# Design review: a nanobody against a bacterial ferredoxin

The starting design is a nanobody (VHH) that sits against a helix of a bacterial ferredoxin and the loops beside it. All structures and binding outcomes here come from computational prediction, and none has been tested experimentally.

Target sequence: MNCNDNTAVFCDCKTTQTQEFCGNADDNIASNKKLSIELLAIDLSRCNRCIPTAKKLKKALEILRPVAQILGIELEYKETVVFSLEDAKEKALLSSPTIRINGHDTVQNVQESLCESCSSLTQNNIPIDCRDWYYKGKLYSYPPLPMLVEIILKALLNIDDLQPVSQKPLQELPANLMTYFENSLEKKSCG

Starting nanobody: EVQLVESGGGLVQPGGSLRLSCTTSTSSDDIFLMGWYRQAPGKQRELVASISDDGNAYYADSMKGRFTISRDNARNTVFLEMNNLTTEDTAVYYCNALIESEDDELEDYWGQGTQVTVSS

A model of the two together, with the target as the first chain:
């Protein structure tokens, strides 16, 4: 009853001993895995919440690009300005700004507060809210760099669980965004 | 201390053009938005144009088509090209920059202003 084997022997070994280990462990080149990061905002020309969010996000991506390269993961980044009520419904925008990774919203809870810069883009300065960001016990007007690094790093580490999705269009927008798009000054989407 | 240095103002005839520039002393990494405001005598300061570090420009409605804002991030400089000027454009023009403080809060910084006078 024995046979086997404390000797470090190897995979296909009915026969005794290939001195070689079983040599073709997983030689297949893995297909490129992709982490697609999208920033959706109602404005990237004036908004004091959306612009800093974009800048911090790009900085986080720059920091993590070498890590992604070592892990064999391609980082993609896209900014999307949502400029109509119909576009917002189609993109399922719940709050501005929104960060998506492989189509998944990075923060599910919507928490908002008055956004004076976005309010100024409406007729008569109607109060418009922008997304707040909660991180380690504090509420921020734009996400701090450590929060973004943490989110993206977790996504890199769990890439196999982040299958790409497309959000389903909304039938109704949240009241804040409906108010914005119904009252906005004509926007110039020149970014 | 952040400093904003404007140049390019002056006297011009109606229909003329001017190019304003503004250079900041701080790194572009901390500057989120730059722009121009103006204040005519007896009026409140109003936005003319702004531009993000990504080059996304915004213009007040009354300025569209006549004014162009641009940015040179390597030189930390913003420009306002003003064309087809009228006497209604006479004002002090102020450079503005939105800069992140050490406390992760955004603060506005202002230049001293440069006079633009449109007069025949």
């Amino acid at each position: 009853m024995n046979c086997n084997d404390n000797t470090a022997v190897f995979c296909d070994c009915k026969t005794t001993q290939t001195q070689e280990f079983c040599g073709n462990a997983d030689d297949n080149i893995a297909s490129n895995k992709k982490l697609s990061i999208e920033l959706l905002a109602i404005d990237l020309s004036r908004c004091n919440r959306c612009i800093p969010t974009a800048k911090k996000l790009k900085k986080a991506l720059e920091i993590l690009r070498p890590v992604a390269q070592i892990l064999g993961i391609e980082l993609e980044y896209k900014e999307t300005v949502v400029f109509s009520l119909e576009d917002a419904k189609e993109k399922a925008l719940l709050s501005s700004p929104t960060i998506r990774i492989n189509g998944h919203d990075t923060v599910q809870n919507v928490q908002e507060s008055l956004c004076e810069s976005c309010s100024s883009l409406t007729q008569n300065n109607i109060p418009i809210d922008c997304r707040d960001w909660y991180y380690k016990g504090k509420l921020y007007s734009y996400p701090p760099l450590p929060m973004l690094v943490e989110i993206i790093l977790k996504a890199l580490l769990n890439i196999d669980d982040l299958q790409p999705v497309s959000q389903k269009p909304l039938q109704e927008l949240p009241a804040n965004l409906m108010t914005y798009f119904e009252n906005s000054l004509e926007k110039k989407s020149c970014g | 201390e952040v400093q904003l240095v404007e140049s390019g103002g002056g006297l011009v005839q109606p229909g003329g053009s001017l190019r304003l520039s503004c250079t900041t002393s701080t790194s572009s990494d901390d500057i989120f938005l730059m722009g121009w405001y103006r204040q005519a005598p007896g009026k409140q300061r109003e936005l003319v144009a702004s531009i993000s570090d990504d080059g996304n420009a915004y213009y007040a409605d009354s300025m569209k088509g006549r004014f162009t804002i641009s940015r040179d991030n390597a030189r930390n400089t913003v420009f306002l090209e003003m064309n087809n000027l009228t006497t209604e454009d006479t004002a002090v023009y102020y450079c503005n920059a939105l800069i992140e403080s050490e406390d992760d809060e955004l603060e506005d910084y202002w230049g001293q202003g440069t006079q633009v006078t449109v007069s025949s």

Numbering runs sequentially along each chain and follows no antibody scheme. Mutations are always in the binder, and the template is the best design so far.

In CDR1, the backbone of S28, D29 and I31 hydrogen-bonds to target K55, while F32 covers target I51, P52 and K55. In CDR2, D53 and D54 form salt bridges with target K55 and K58. Framework residues Y37 and L47 meet target R46. From CDR3, E100 pairs with target K56 and joins L106 against target Y142.

## S50N/D53T

With S50N/D53T, the modelled interface deteriorates sharply and no reliable pose emerges. In the template, CDR2 residue S50 only grazes target S45 and R46, while D53 lies against target K55 and pairs with its charge. Asparagine may crowd the first site, and threonine gives up the salt bridge, but their effects cannot be separated.

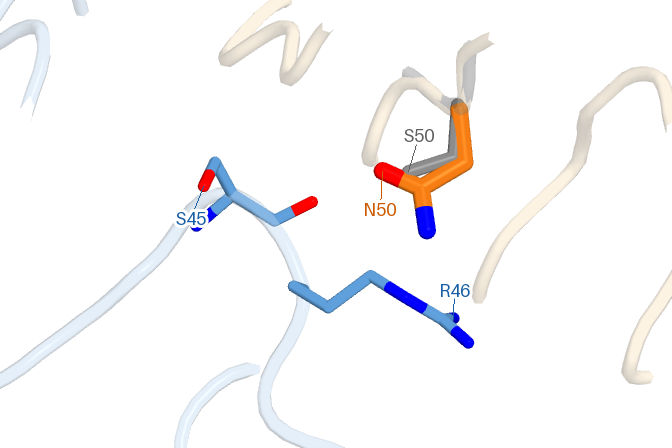
S50N laid onto the template's pose near target S45 and R46, with the old side chain gray, the new one orange and target residues blue. Each close-up shows one of several predicted models, with close polar atoms joined by dashes; the description keeps to bonds found in a majority of the models.

## L98S/E105F

L98S/E105F scores far below the template, with no dependable placement. In CDR3, serine removes the bulk that L98 rests against target N48, and phenylalanine adds a large ring where E105 just brushes target Y142. Either mutation could be responsible.

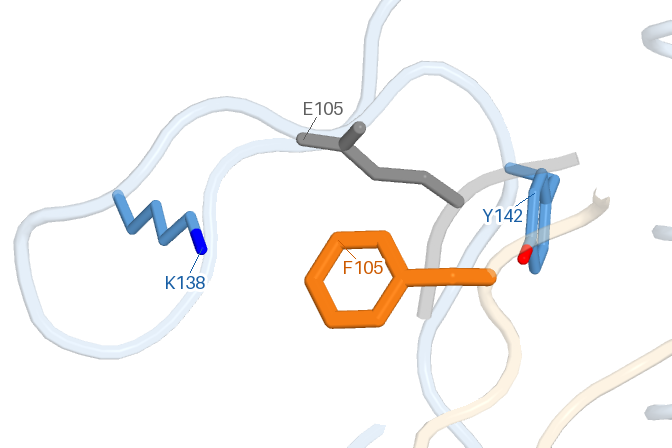
E105F laid onto the template's pose, with target K138 and Y142.

## E105T

E105T alone makes the modelled interface deteriorate severely, leaving the pose uncertain. E105 has only a glancing contact with target Y142, so the contacts do not explain a loss this large.

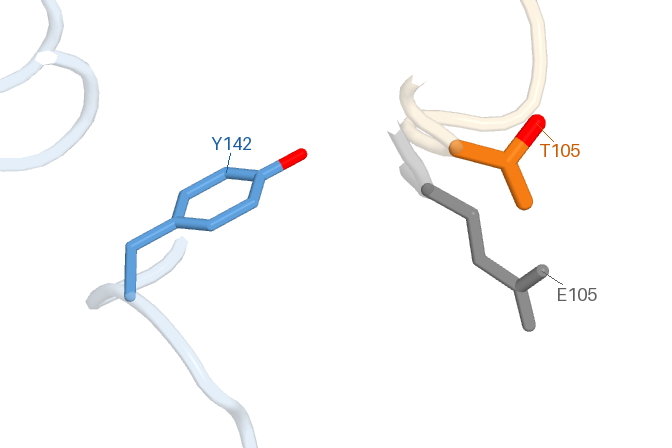
E105T laid onto the template's pose beside target Y142.

## F32S

F32S scores far below the template and yields no trustworthy pose. The CDR1 phenylalanine lies over target I51, P52 and K55. Serine is small and polar, and probably leaves this largely nonpolar stretch of helix uncovered.

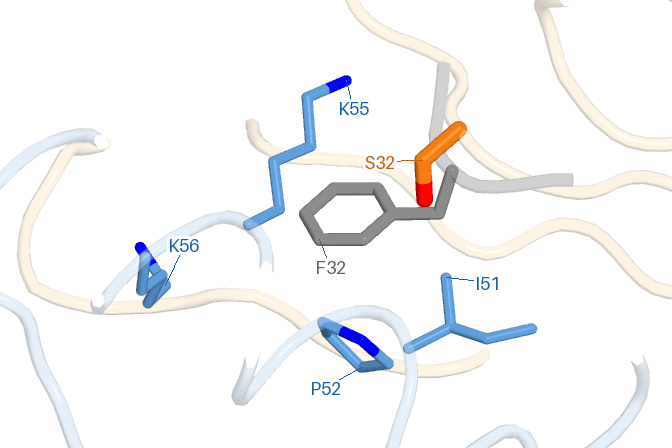
The F32S site with target I51, P52, K55 and K56.

## S52Y/E100F

Under S52Y/E100F, the modelled interface deteriorates greatly and the binder finds no settled position. Tyrosine may be too large for the space S52 occupies against target I51. Phenylalanine at 100 can keep neither the salt bridge to target K56 nor the hydrogen bond to target Y142. The blame cannot be divided.

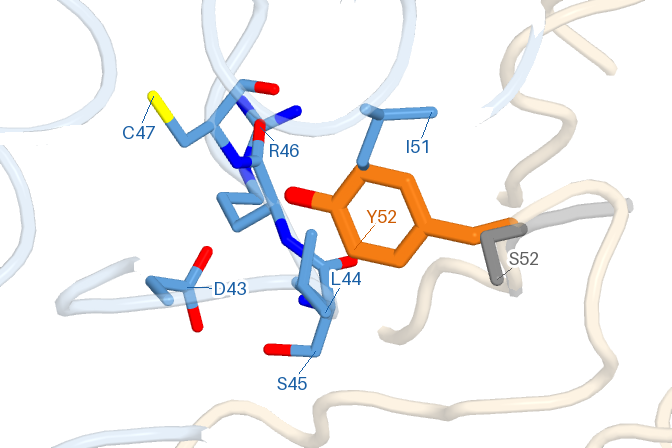
S52Y laid onto the template's pose, with target residues D43 to C47 and I51.

## S52T

S52T scores above the template and replaces it. Threonine keeps the contact with target I51 and adds a methyl group, which plausibly suits that nonpolar neighbor. Binder S50 gains a hydrogen bond to target R46, while N56 and Y58 lose packing against target L44 and S45, respectively. The benefit may therefore come partly from a small resettling of CDR2.

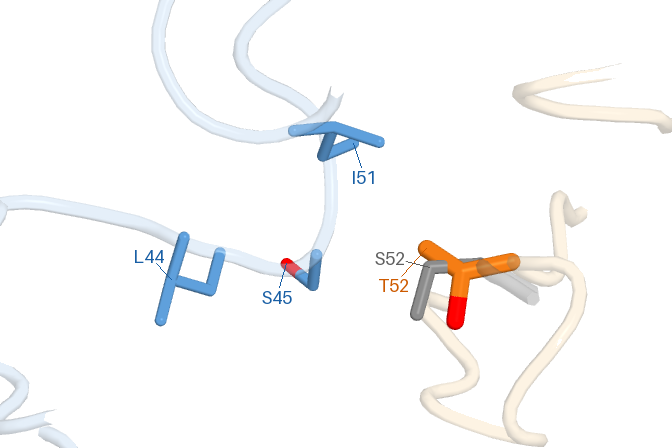
S52T with target L44, S45 and I51.

## N56R

With N56R, the modelled interface improves, and the mutation joins S52T in the template. This CDR2 asparagine hydrogen-bonds to the backbone of target L44. Arginine gives up that bond, but lies along target L44 and S45 and forms a salt bridge with target E79. Its positive charge may also ease the repulsion between that glutamate and binder D54.

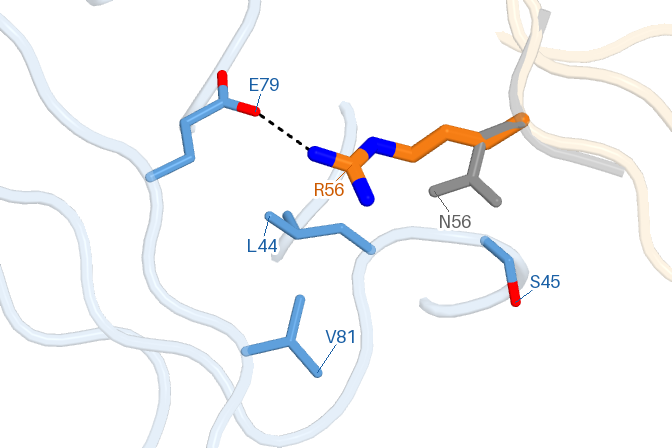
N56R with target L44, S45, E79 and V81.

## E105S

E105S scores level with the template and is not kept. A faint touch on target Y142 becomes a backbone hydrogen bond, with no net predicted gain. The glutamate appears dispensable here. The contacts do not show why serine is tolerated when threonine, on the starting design, is not.

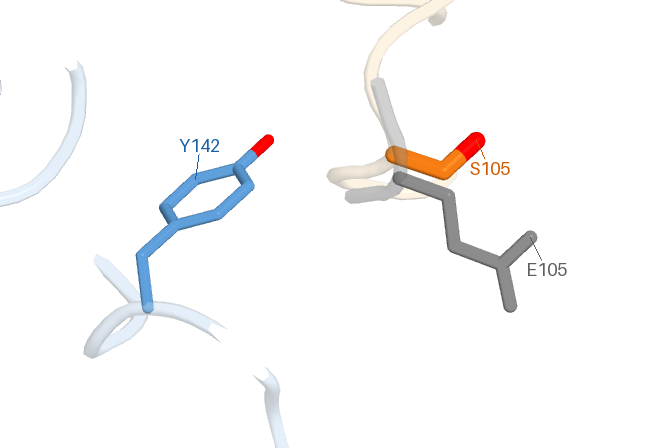
E105S beside target Y142.

## D54E/E100S

D54E/E100S scores below the template. E54 keeps both the salt bridge to target K58 and the unfavorable closeness to target E79. S100 still hydrogen-bonds to target Y142, but loses the packing there and the salt bridge to target K56.

Elsewhere, binder D104 gains contact with target P144 and E105 pairs with target K138, while S50 loses its bond to target R46 and D53 its packing against target K55. The losses at 100 are a plausible cause, though this design does not isolate them.

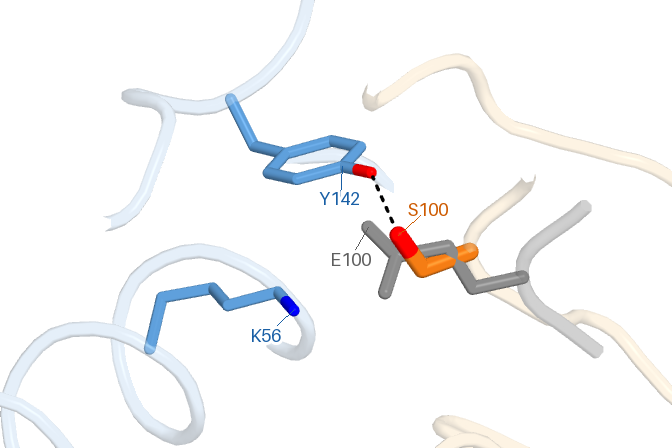
E100S with target K56 and Y142.

## D54K/E100D

The modelled interface deteriorates steeply with D54K/E100D, and the binder adopts a different pose. Lysine at 54 could in principle complement target E79, but it gives up the salt bridge to target K58 and finds no stable partner. The shorter D100 still pairs with target K56 but loses target Y142. Either mutation may drive the shift.

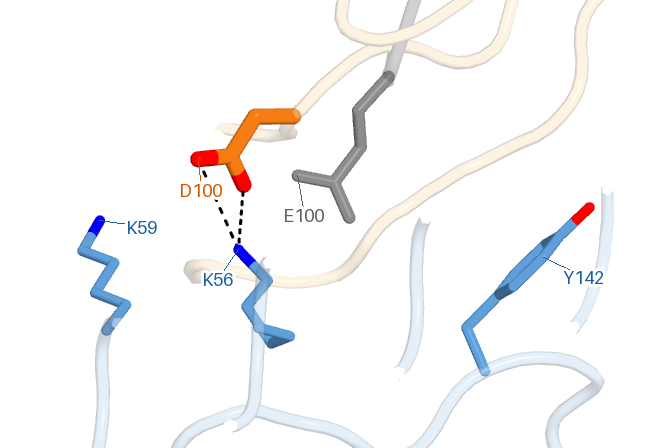
E100D with target K56, K59 and Y142.

## D104P

D104P leaves the modelled interface about as good as before and is not adopted. This CDR3 position trades a backbone hydrogen bond to target Y142 for proline contact with target Y140, apparently an even exchange.

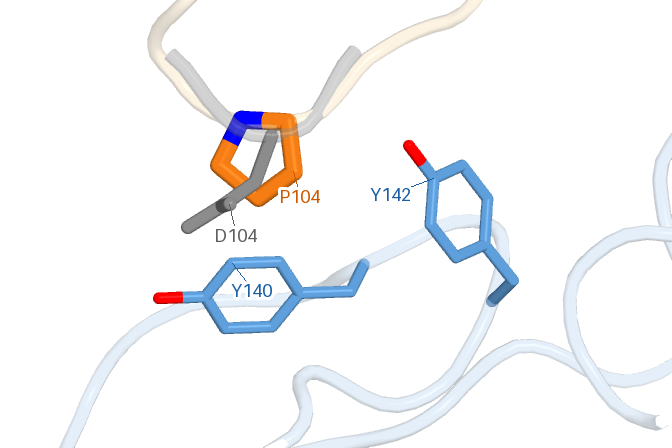
D104P with target Y140 and Y142.

## D103T

D103T scores on a par with the template, which stays. The CDR3 aspartate only skims target K138, and threonine makes no lasting contact. A position this peripheral probably contributes little.

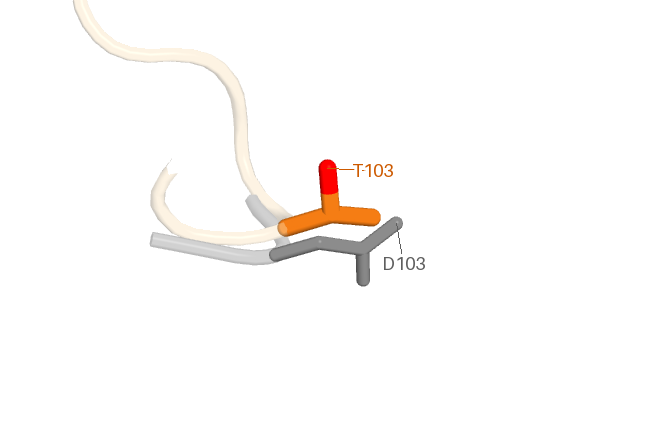
D103T, with no target residue close enough to be drawn.

## E100Y

E100Y scores far below the template, and the pose can no longer be assigned with confidence. Tyrosine is bulkier than glutamate and cannot form the salt bridge to target K56. Every replacement tried here gives up that bridge, the contact with target Y142, or probably both, suggesting that glutamate's charge and reach matter together.

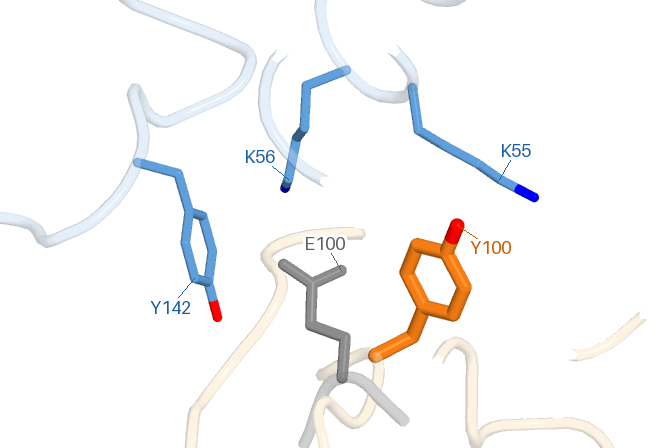
E100Y with target K55, K56 and Y142.

## D53F/L106P

D53F/L106P improves the modelled interface, and both mutations enter the template. F53 sacrifices the salt bridge to target K55 but spreads across target I51, A54, K55 and K58. Lysine side chains have long nonpolar stems, which can make a good seat for a ring. In CDR3, P106 keeps the leucine's contact with target Y142, loses target N48 and P52, and may stiffen the loop.

Binder F32 shifts from target I51 to Y142, Y58 regains target S45 as R56 leaves it, and E105 hydrogen-bonds to target S141. The wider coverage of the helix is an appealing explanation, but the credit belongs to the pair.

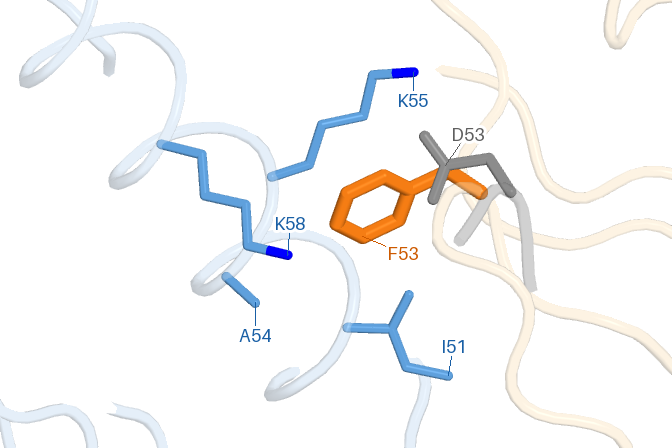
D53F with target I51, A54, K55 and K58.

## D104P on the updated template

D104P again scores about even and is left out. Here D104 only grazes target Y140, whereas proline rests against it and adds backbone hydrogen bonding with target S141. Binder E100 loses its hydrogen bond to target Y142, which may cancel those gains.

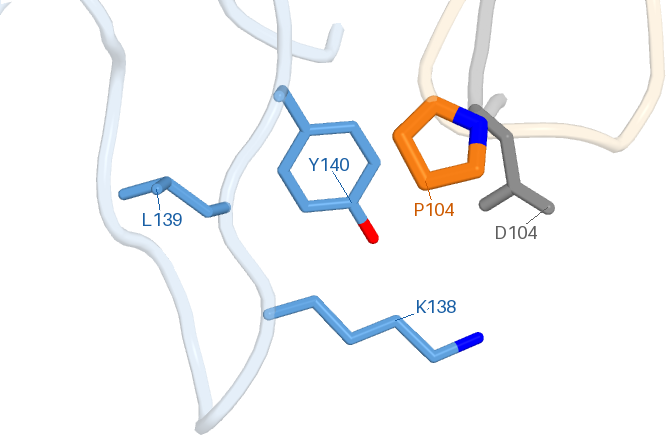
D104P with target K138, L139 and Y140.

## F32M/Y58W

With F32M/Y58W, the modelled interface deteriorates, and the template stands. M32 holds target P52 and K55 but loses Y142, and binder S28 loses its backbone bond to target K55. In CDR2, W58 retains target S45 and R46 and adds packing and a hydrogen bond with target E186. The loss of the ring at 32 may outweigh these additions, though neither mutation is tested alone.

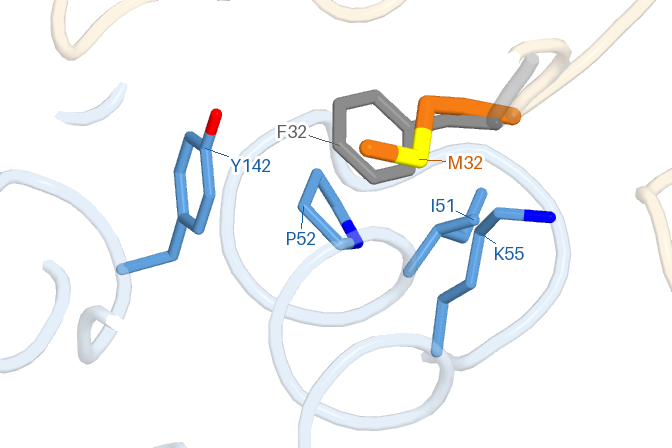
F32M with target I51, P52, K55 and Y142.

## The final design

The best design carries S52T/D53F/N56R/L106P. It scores far above the start, and its interface is predicted with confidence.

Final nanobody: EVQLVESGGGLVQPGGSLRLSCTTSTSSDDIFLMGWYRQAPGKQRELVASITFDGRAYYADSMKGRFTISRDNARNTVFLEMNNLTTEDTAVYYCNALIESEDDEPEDYWGQGTQVTVSS

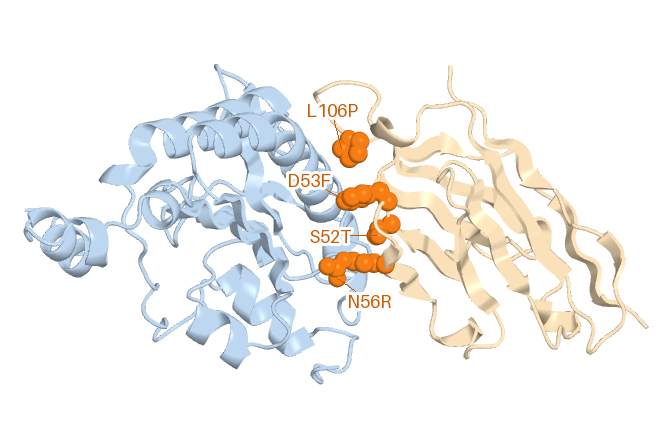
The final complex, with the target pale blue, the binder pale orange and the side chains that differ from the start as orange spheres.

## What the target wants from a binder

The predictions favor nonpolar cover over the target helix from I51 to K58, with complementary charges around it. That means phenylalanine at binder position 32, a compact threonine at 52, and phenylalanine at 53, which is supported only together with proline at 106.

The favored charges are glutamate at 100, spanning target K56 and Y142, and arginine at 56, facing target E79. Aspartate at 54 is worth keeping for target K58. The CDR1 backbone holds target K55, and binder Y37, L47, S50 and Y58 surround target R46, though their individual contributions are not isolated.

The predictions argue against serine at 32 and against replacing E100. Tyrosine at 52 and lysine at 54 are suspect, although each appears only in a pair. The mutations tried at 103 to 105 bring no predicted gain, even when they add contacts, and threonine at 105 is heavily penalized on the starting design.